Target, 6,7-dimethyl-8-ribityllumazine synthase: MTRLGLVVAEFNRSVTERMEAAAREAAADADAAITDTVHVPGAYDSPLAADRLARRDDIDAVAVVGAIVTGDTDHDHVIASATADTLTDVSLERDTPVTFGVSGPGMSGAEARERVEKGAAAVESAVSLTQEL

Starting binder: SIEEMRKYVDVEKFEDPIVRDVLREILSNLAFAKRLLKLLKALGKADYEKFKKYAEGSIEQAIEFNPELTEEQAEMLRKIGEKVLRRIIREV

In silico complex, binder last:
């Protein structure tokens, strides 16, 4: 049974709380446990939380869920790139899978489901990496 | 944080619970956006027009993800959010 740490960003809480619910459902479907959850203000705050979770002996992988982006601004790209680079550093330093599920813009009813499913995808990837590495 | 945003808007003045919830989300997003703007300014990377677009997007996302709002409530929340955003831009 894979034991997960979950980091949830509060920025765009309506989106990220639904992403969190999808992540929890994906963990249950994969027969994985979420050992602990840490909430942070925004996605670029996630590397410290991920590092603390990844240090724990009772956590096999970390999934990060956040909504960074309005899409096509330089700020979106700076935040996403810096966060992903730093989470990769955490993963390598702790020898622990760290996945990053990020929701972008798009608020049509049809697109809302796709954005929420990125929370599940982060968990599914974290579980797959623990099994394959 | 949301506490810092109380100087801009008193959320508790609004009677409708959905209005209060969405306003809290807007203010929380703008508090985070303000911190981001300060960081980008310190790095010499602040672009206030792109920041304004980013923050306006976060206001609109909070409203659109809550379709139970009336048109009047949505427009009121946009105006409040934009007013707070203008104050943030002046302050930073």

The target site included loop residues E10 to N12, P41 and G42, with helical stretches at R13 to R18, A43 to D45, D74 to I79 and G109 to R113. Every structure and binding effect described here was computed, and none was measured. Each step made replacements in the parent, the best binder so far.

## Step 1: F32Y, Q61Y

F32 in helix 2 and Q61 in helix 3 had no assignable contacts, because the starting binder could not be placed reliably. The variant with tyrosine at both was predicted to be the stronger binder and became the parent.

Y32 lay against target F11, P41, G42 and Y44, hydrogen-bonding to the Y44 backbone. Y61 met target N12, G106, M107 and R115, bonding to R115 and the G106 backbone. Pairing a broad ring with a hydroxyl probably helped anchor the binder, though either tyrosine could have mattered more.

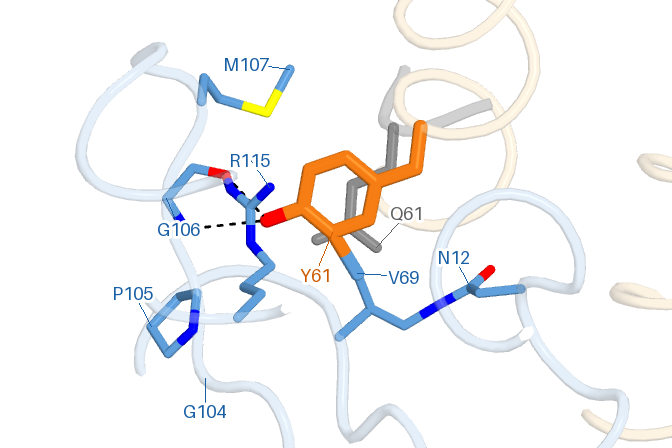
Q61Y near target N12, G106, M107 and R115, with the old side chain gray, the new one orange and target residues blue. The close-ups each come from a single predicted structure, whose polar contacts are dashed; a bond that most other predictions lack is treated as absent in the text.

## Step 2: Y32I, L36V, F51Q, F65S

Besides the Y32 contacts, these replacements involved L36 against target Y44 and I79, F51 against target H75, and loop residue F65 against target S14, V15 and R18. Modelled with the target, the variant seemed a far weaker binder.

No reliable placement remained. Stripping away aromatic rings and shortening a leucine probably removed too much packing surface.

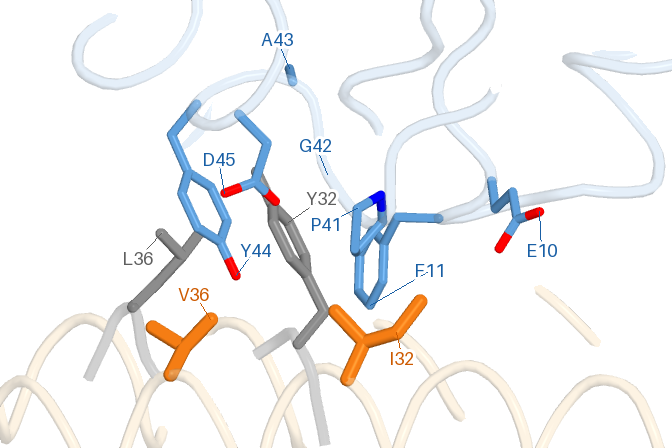
Y32I and L36V near target F11, P41, G42 and Y44.

## Step 3: E25Q, N29M

In helix 2, E25 hydrogen-bonded to target S14 and the backbone of R13 and S14. N29 rested on target F11 and bonded to the side chain and backbone of N12. With these replacements, the predicted hold loosened sharply.

The binding position became uncertain. Glutamine lacks the charge that suits backbone NH groups, and methionine cannot reproduce an amide's hydrogen bonds, so either change could have been responsible.

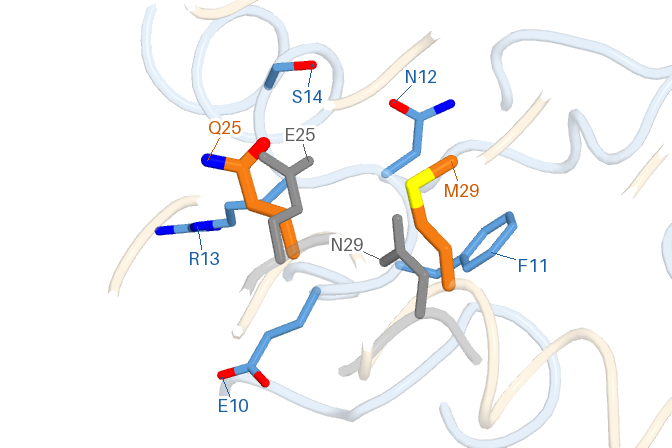
N29M and E25Q beside target E10 to S14.

## Step 4: R35T, F51L, Y54W

R35 in helix 2 formed a salt bridge with target D45, while F51 and Y54 in helix 3 leaned on target H75 and F11, respectively. Computed affinity fell far below the parent's.

The variant had no dependable pose. Threonine could not keep the salt bridge, but the effects of the two ring changes could not be separated from that loss.

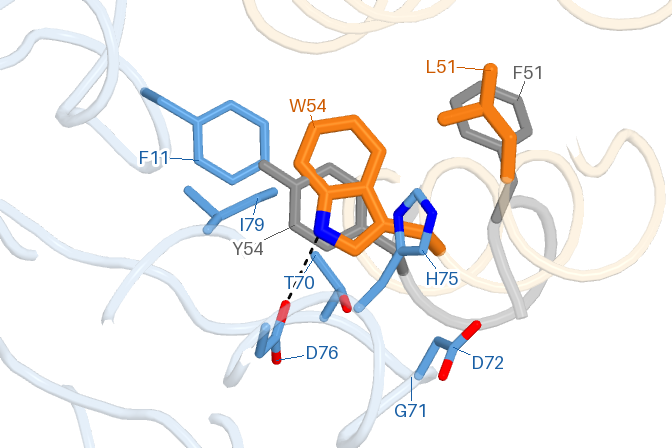
Y54W and F51L near target F11, H75, D76 and I79.

## Step 5: Y32M, Y61N

Y32 sat by target F11 and P41 to Y44, and Y61 by target N12 and G106, both making hydrogen bonds. The variant was predicted to be much the weaker binder.

It could not be placed with confidence. Methionine offered no hydroxyl and asparagine little reach or surface, which probably undid the anchoring gained in step 1.

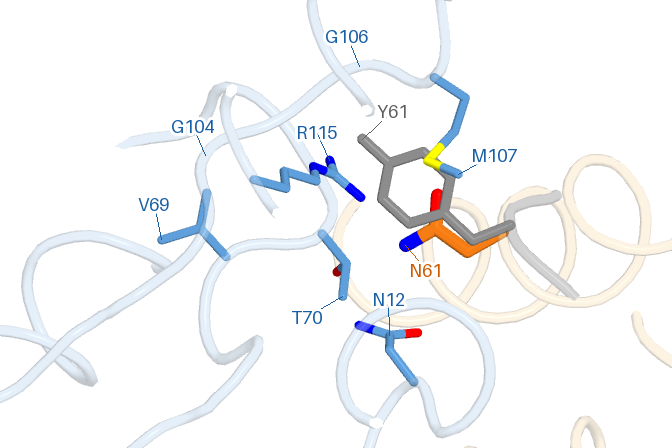
Y61N near target N12, G106, M107 and R115.

## Step 6: E25W, L40Q

E25 bonded to target R13 and S14, and L40, further along helix 2, packed against target H75 and V78. In the model, binding appeared far weaker.

No clear docking position emerged. A bulky ring at a polar contact and an amide at a nonpolar one were both plausible mismatches.

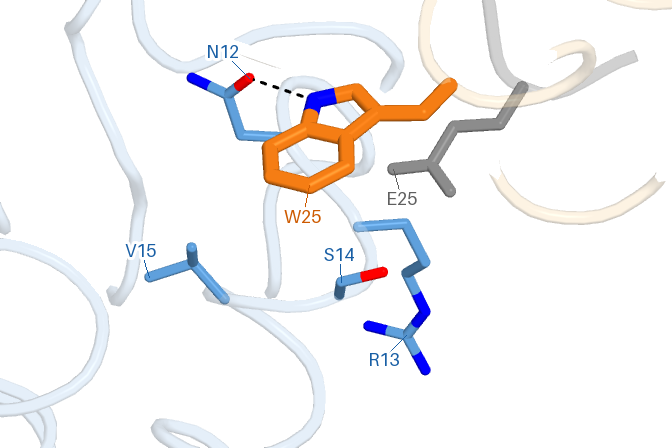
E25W beside target N12 to V15.

## Step 7: Y32M, R35L, L40I, Y54K

Y32 and Y54 both touched target F11, R35 paired with target D45, and L40 met target H75 and V78. With all four replaced, the hold was expected to loosen greatly.

The complex was again unresolved. Losing the rings around F11 together with the salt bridge was a likely cause.

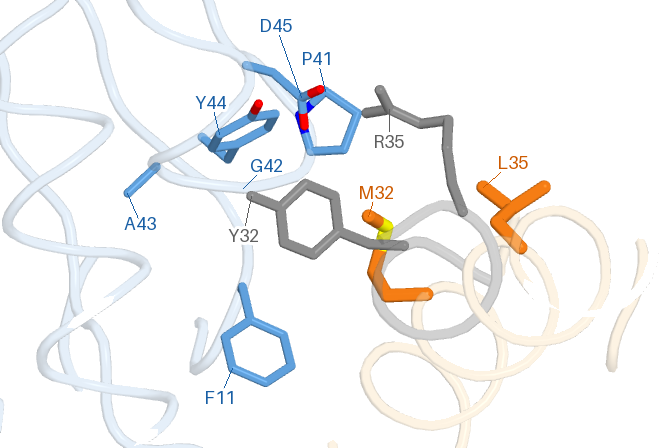
Y32M and R35L near target F11, Y44 and D45.

## Step 8: A33M, Y54W, N66H

A33 in helix 2 made no lasting contact, Y54 rested on target F11, and loop residue N66 grazed target S14. Predicted affinity rose, and this variant became the parent.

M33 now reached F11, while W54 brushed target F11, V69, T70, T73, H75 and D76. H66 still only grazed S14. Binder S58 lost its packing on F11, and Y61 its packing on target G106. Methionine may have taken over covering F11, though no replacement was tested alone. The result also suggested that Y54W by itself did not explain step 4.

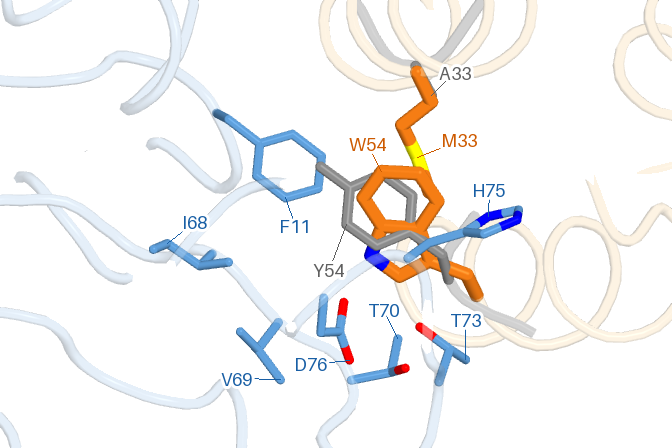
Y54W and A33M near target F11, T73, H75 and D76.

## Step 9: A62V, P67Q

Neither A62 in helix 3 nor P67 in the following loop touched the target consistently. The variant was predicted to bind more strongly and was carried forward.

V62 just reached target N12, Q67 made no stable contact, and binder Y61 and F65 came off target M107. These contacts did not explain the gain.

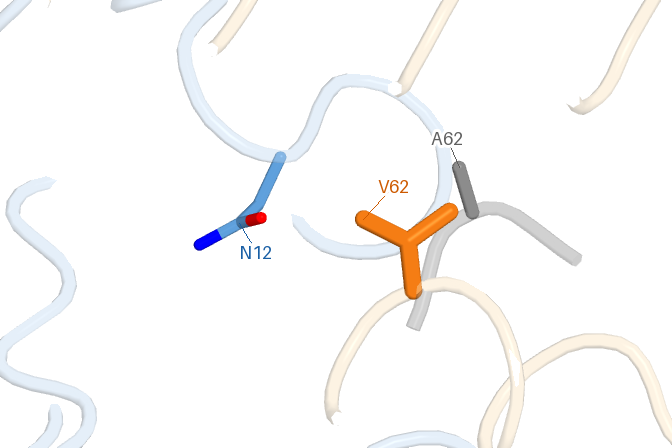
A62V beside target N12.

## Step 10: E25D, K45L

E25 held the backbone of target R13 and S14, while loop residue K45 skimmed target H75. The modelled complex pointed to a weaker binder.

D25 kept a hydrogen bond to S14 and formed a salt bridge with R13, but lost the backbone bonds. L45 still skimmed H75, and binder S58 gained contact with target V69. Aspartate was probably too short, which suggested that charge alone was insufficient here.

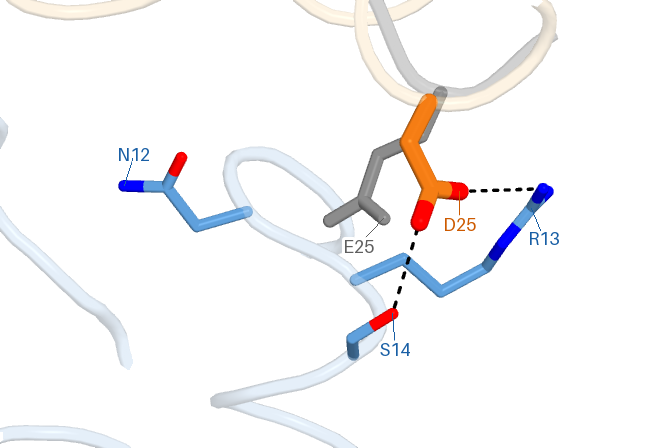
E25D beside target N12, R13 and S14.

## Step 11: R35T, K53Q

R35 paired with target D45, and K53 in helix 3 had no regular partner. With both replaced, the computed hold loosened.

Neither new residue engaged the target. Binder Y32 also lost its packing on target Y44 and its bonds to the A43 and Y44 backbone, so the salt bridge may have steadied this whole patch.

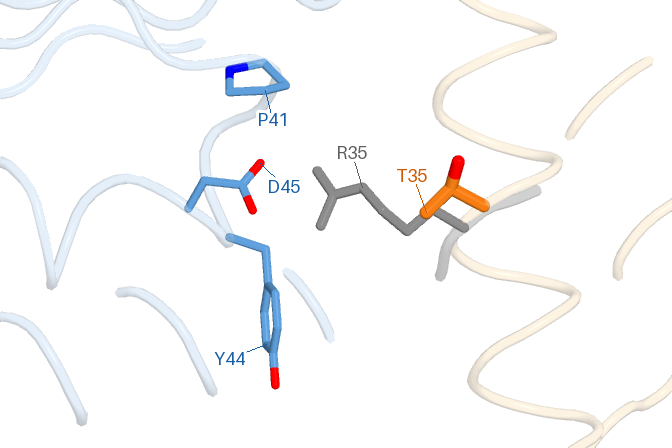
R35T near target P41, Y44 and D45.

## Step 12: W54Y, Q67E

In the current parent, W54 packed against target T73, H75 and D76 and hydrogen-bonded to D76, while Q67 had no persistent contact. Predicted affinity decreased.

Y54 lay on target V69 and T70 instead, and E67 found no partner. Tryptophan's larger ring and NH donor probably suited the D76 patch better, although the added charge at 67 could also have contributed.

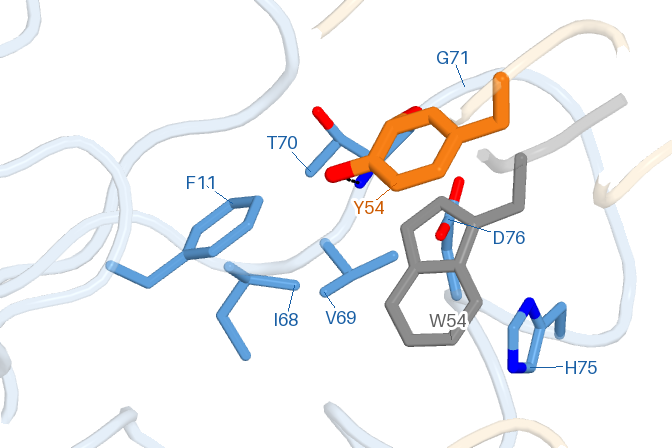
W54Y near target V69, T70, H75 and D76.

## Step 13: D21N, A46E

D21 in helix 2 had no sustained contact, and loop residue A46 lightly touched target H75. The variant was predicted to bind about as well as the parent, which was retained.

Neither N21 nor E46 held on to the target. Binder L40 lost its packing on H75, and binder D47 its backbone bond to that residue, suggesting some tolerance at this edge of the site.

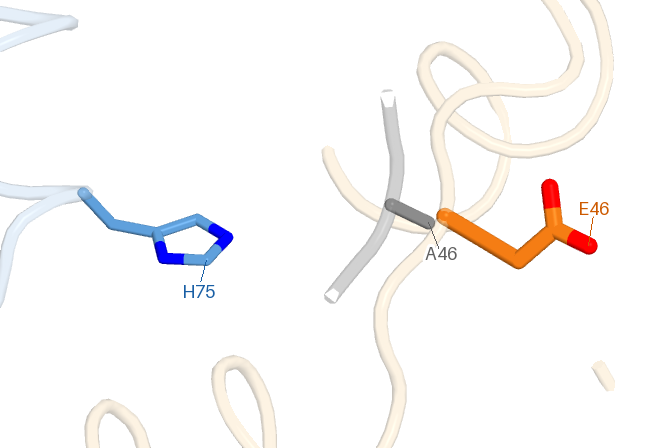
A46E beside target H75.

## Step 14: E25R, F65Y

E25 bonded to target R13 and S14, and F65 lay across target S14, V15 and R18. As modelled, the variant seemed a much weaker binder.

No trustworthy pose was found. Arginine put a positive charge beside target R13 and could not accept hydrogen bonds as glutamate had. The new hydroxyl at 65 may also have been hard to accommodate.

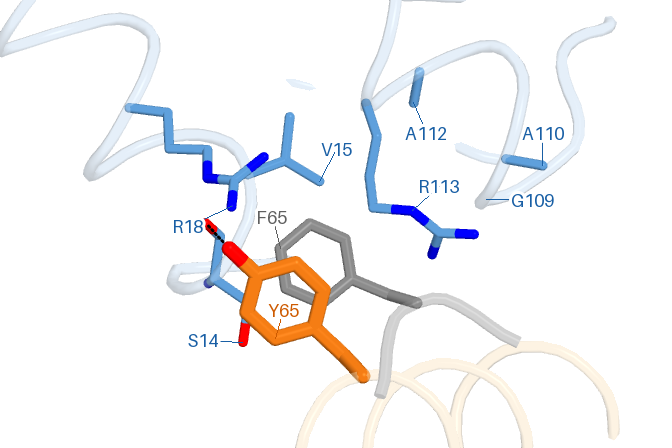
F65Y near target S14, V15, R18 and R113.

## Step 15: E25N, F51Y, W54M, F65V

E25 and F65 flanked target S14, F51 grazed target H75, and W54 bonded to target D76. With these replacements, the predicted hold loosened greatly.

N25 lost steady contact, and Y51 still grazed H75. M54 packed on target V69 and H75 without the D76 bond, while V65 met target S14 and M107 but left V15 and R18. Binder Y32 and H66 lost bonds to the target A43 backbone and S14, respectively. The damage was probably cumulative.

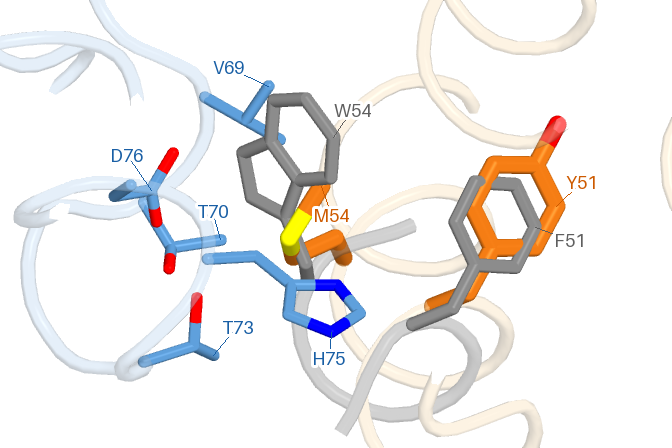
W54M and F51Y near target V69, H75 and D76.

## Step 16: I2L, L36F, L40F, L43K

I2 in helix 1 and L43 in helix 2 had no settled target contacts. L36 packed against target Y44 and I79, and L40 against target H75. Computed affinity increased, making this variant the parent.

F36 and F40 kept the same partners, L2 and K43 stayed off the target, and binder W54 gained target I79. Binder Y32 and L39 lost packing on Y44, and Y32 its bond to the target A43 backbone. The larger rings may have filled this surface better, though their effect was not isolated.

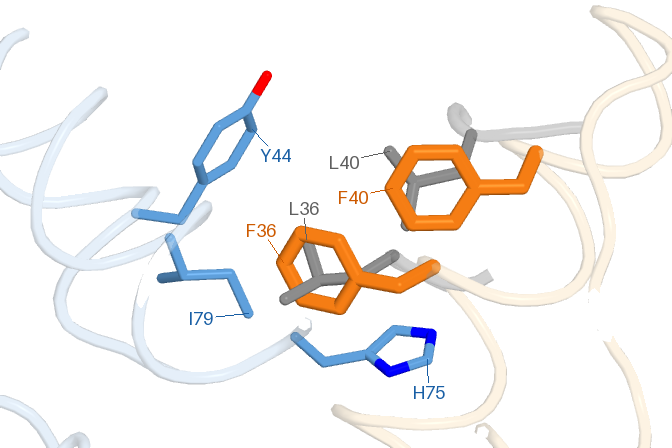
L36F and L40F near target Y44, H75 and I79.

## What the predictions favored

The best design came from steps 1, 8, 9 and 16. It had a confidently modelled interface and was predicted to bind far better than the starting binder.

Final binder: SLEEMRKYVDVEKFEDPIVRDVLREILSNLAYMKRFLKLFKAKGKADYEKFKKWAEGSIEYVIEFHQELTEEQAEMLRKIGEKVLRRIIREV

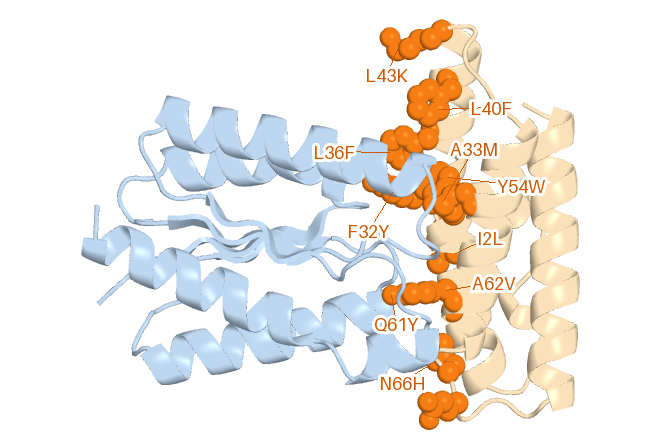
The final complex, with the target pale blue, the binder pale orange and side chains differing from the start as orange spheres.

The predictions favored precise polar contacts along helix 2: glutamate at 25 for the target R13 and S14 backbone, asparagine at 29 for target N12, and arginine at 35 for target D45. Tyrosine at 32 both covered target F11, P41 and G42 and bonded to the Y44 backbone.

Large side chains carried the packing. Binder M33 met target F11, F36 met Y44 and I79, and F40 met H75. Binder W54 spanned target T73, H75 and I79 while bonding to D76. By the final model, binder Y61 lay against target N12, V15, S108, G109 and A112, and binder F65 against target S14, V15, R18, G109 and R113. Around these, binder K50 paired with target D74, E64 bonded to the G109 backbone, H66 bonded to S14, and Q67 rested on R113.

Since replacements always came in groups, individual preferences remained inferences. The predictions argued against shortening, neutralizing or reversing the charge of binder E25, removing the R35 salt bridge, or trading the rings at 32, 54, 61 and 65 for smaller or nonaromatic side chains.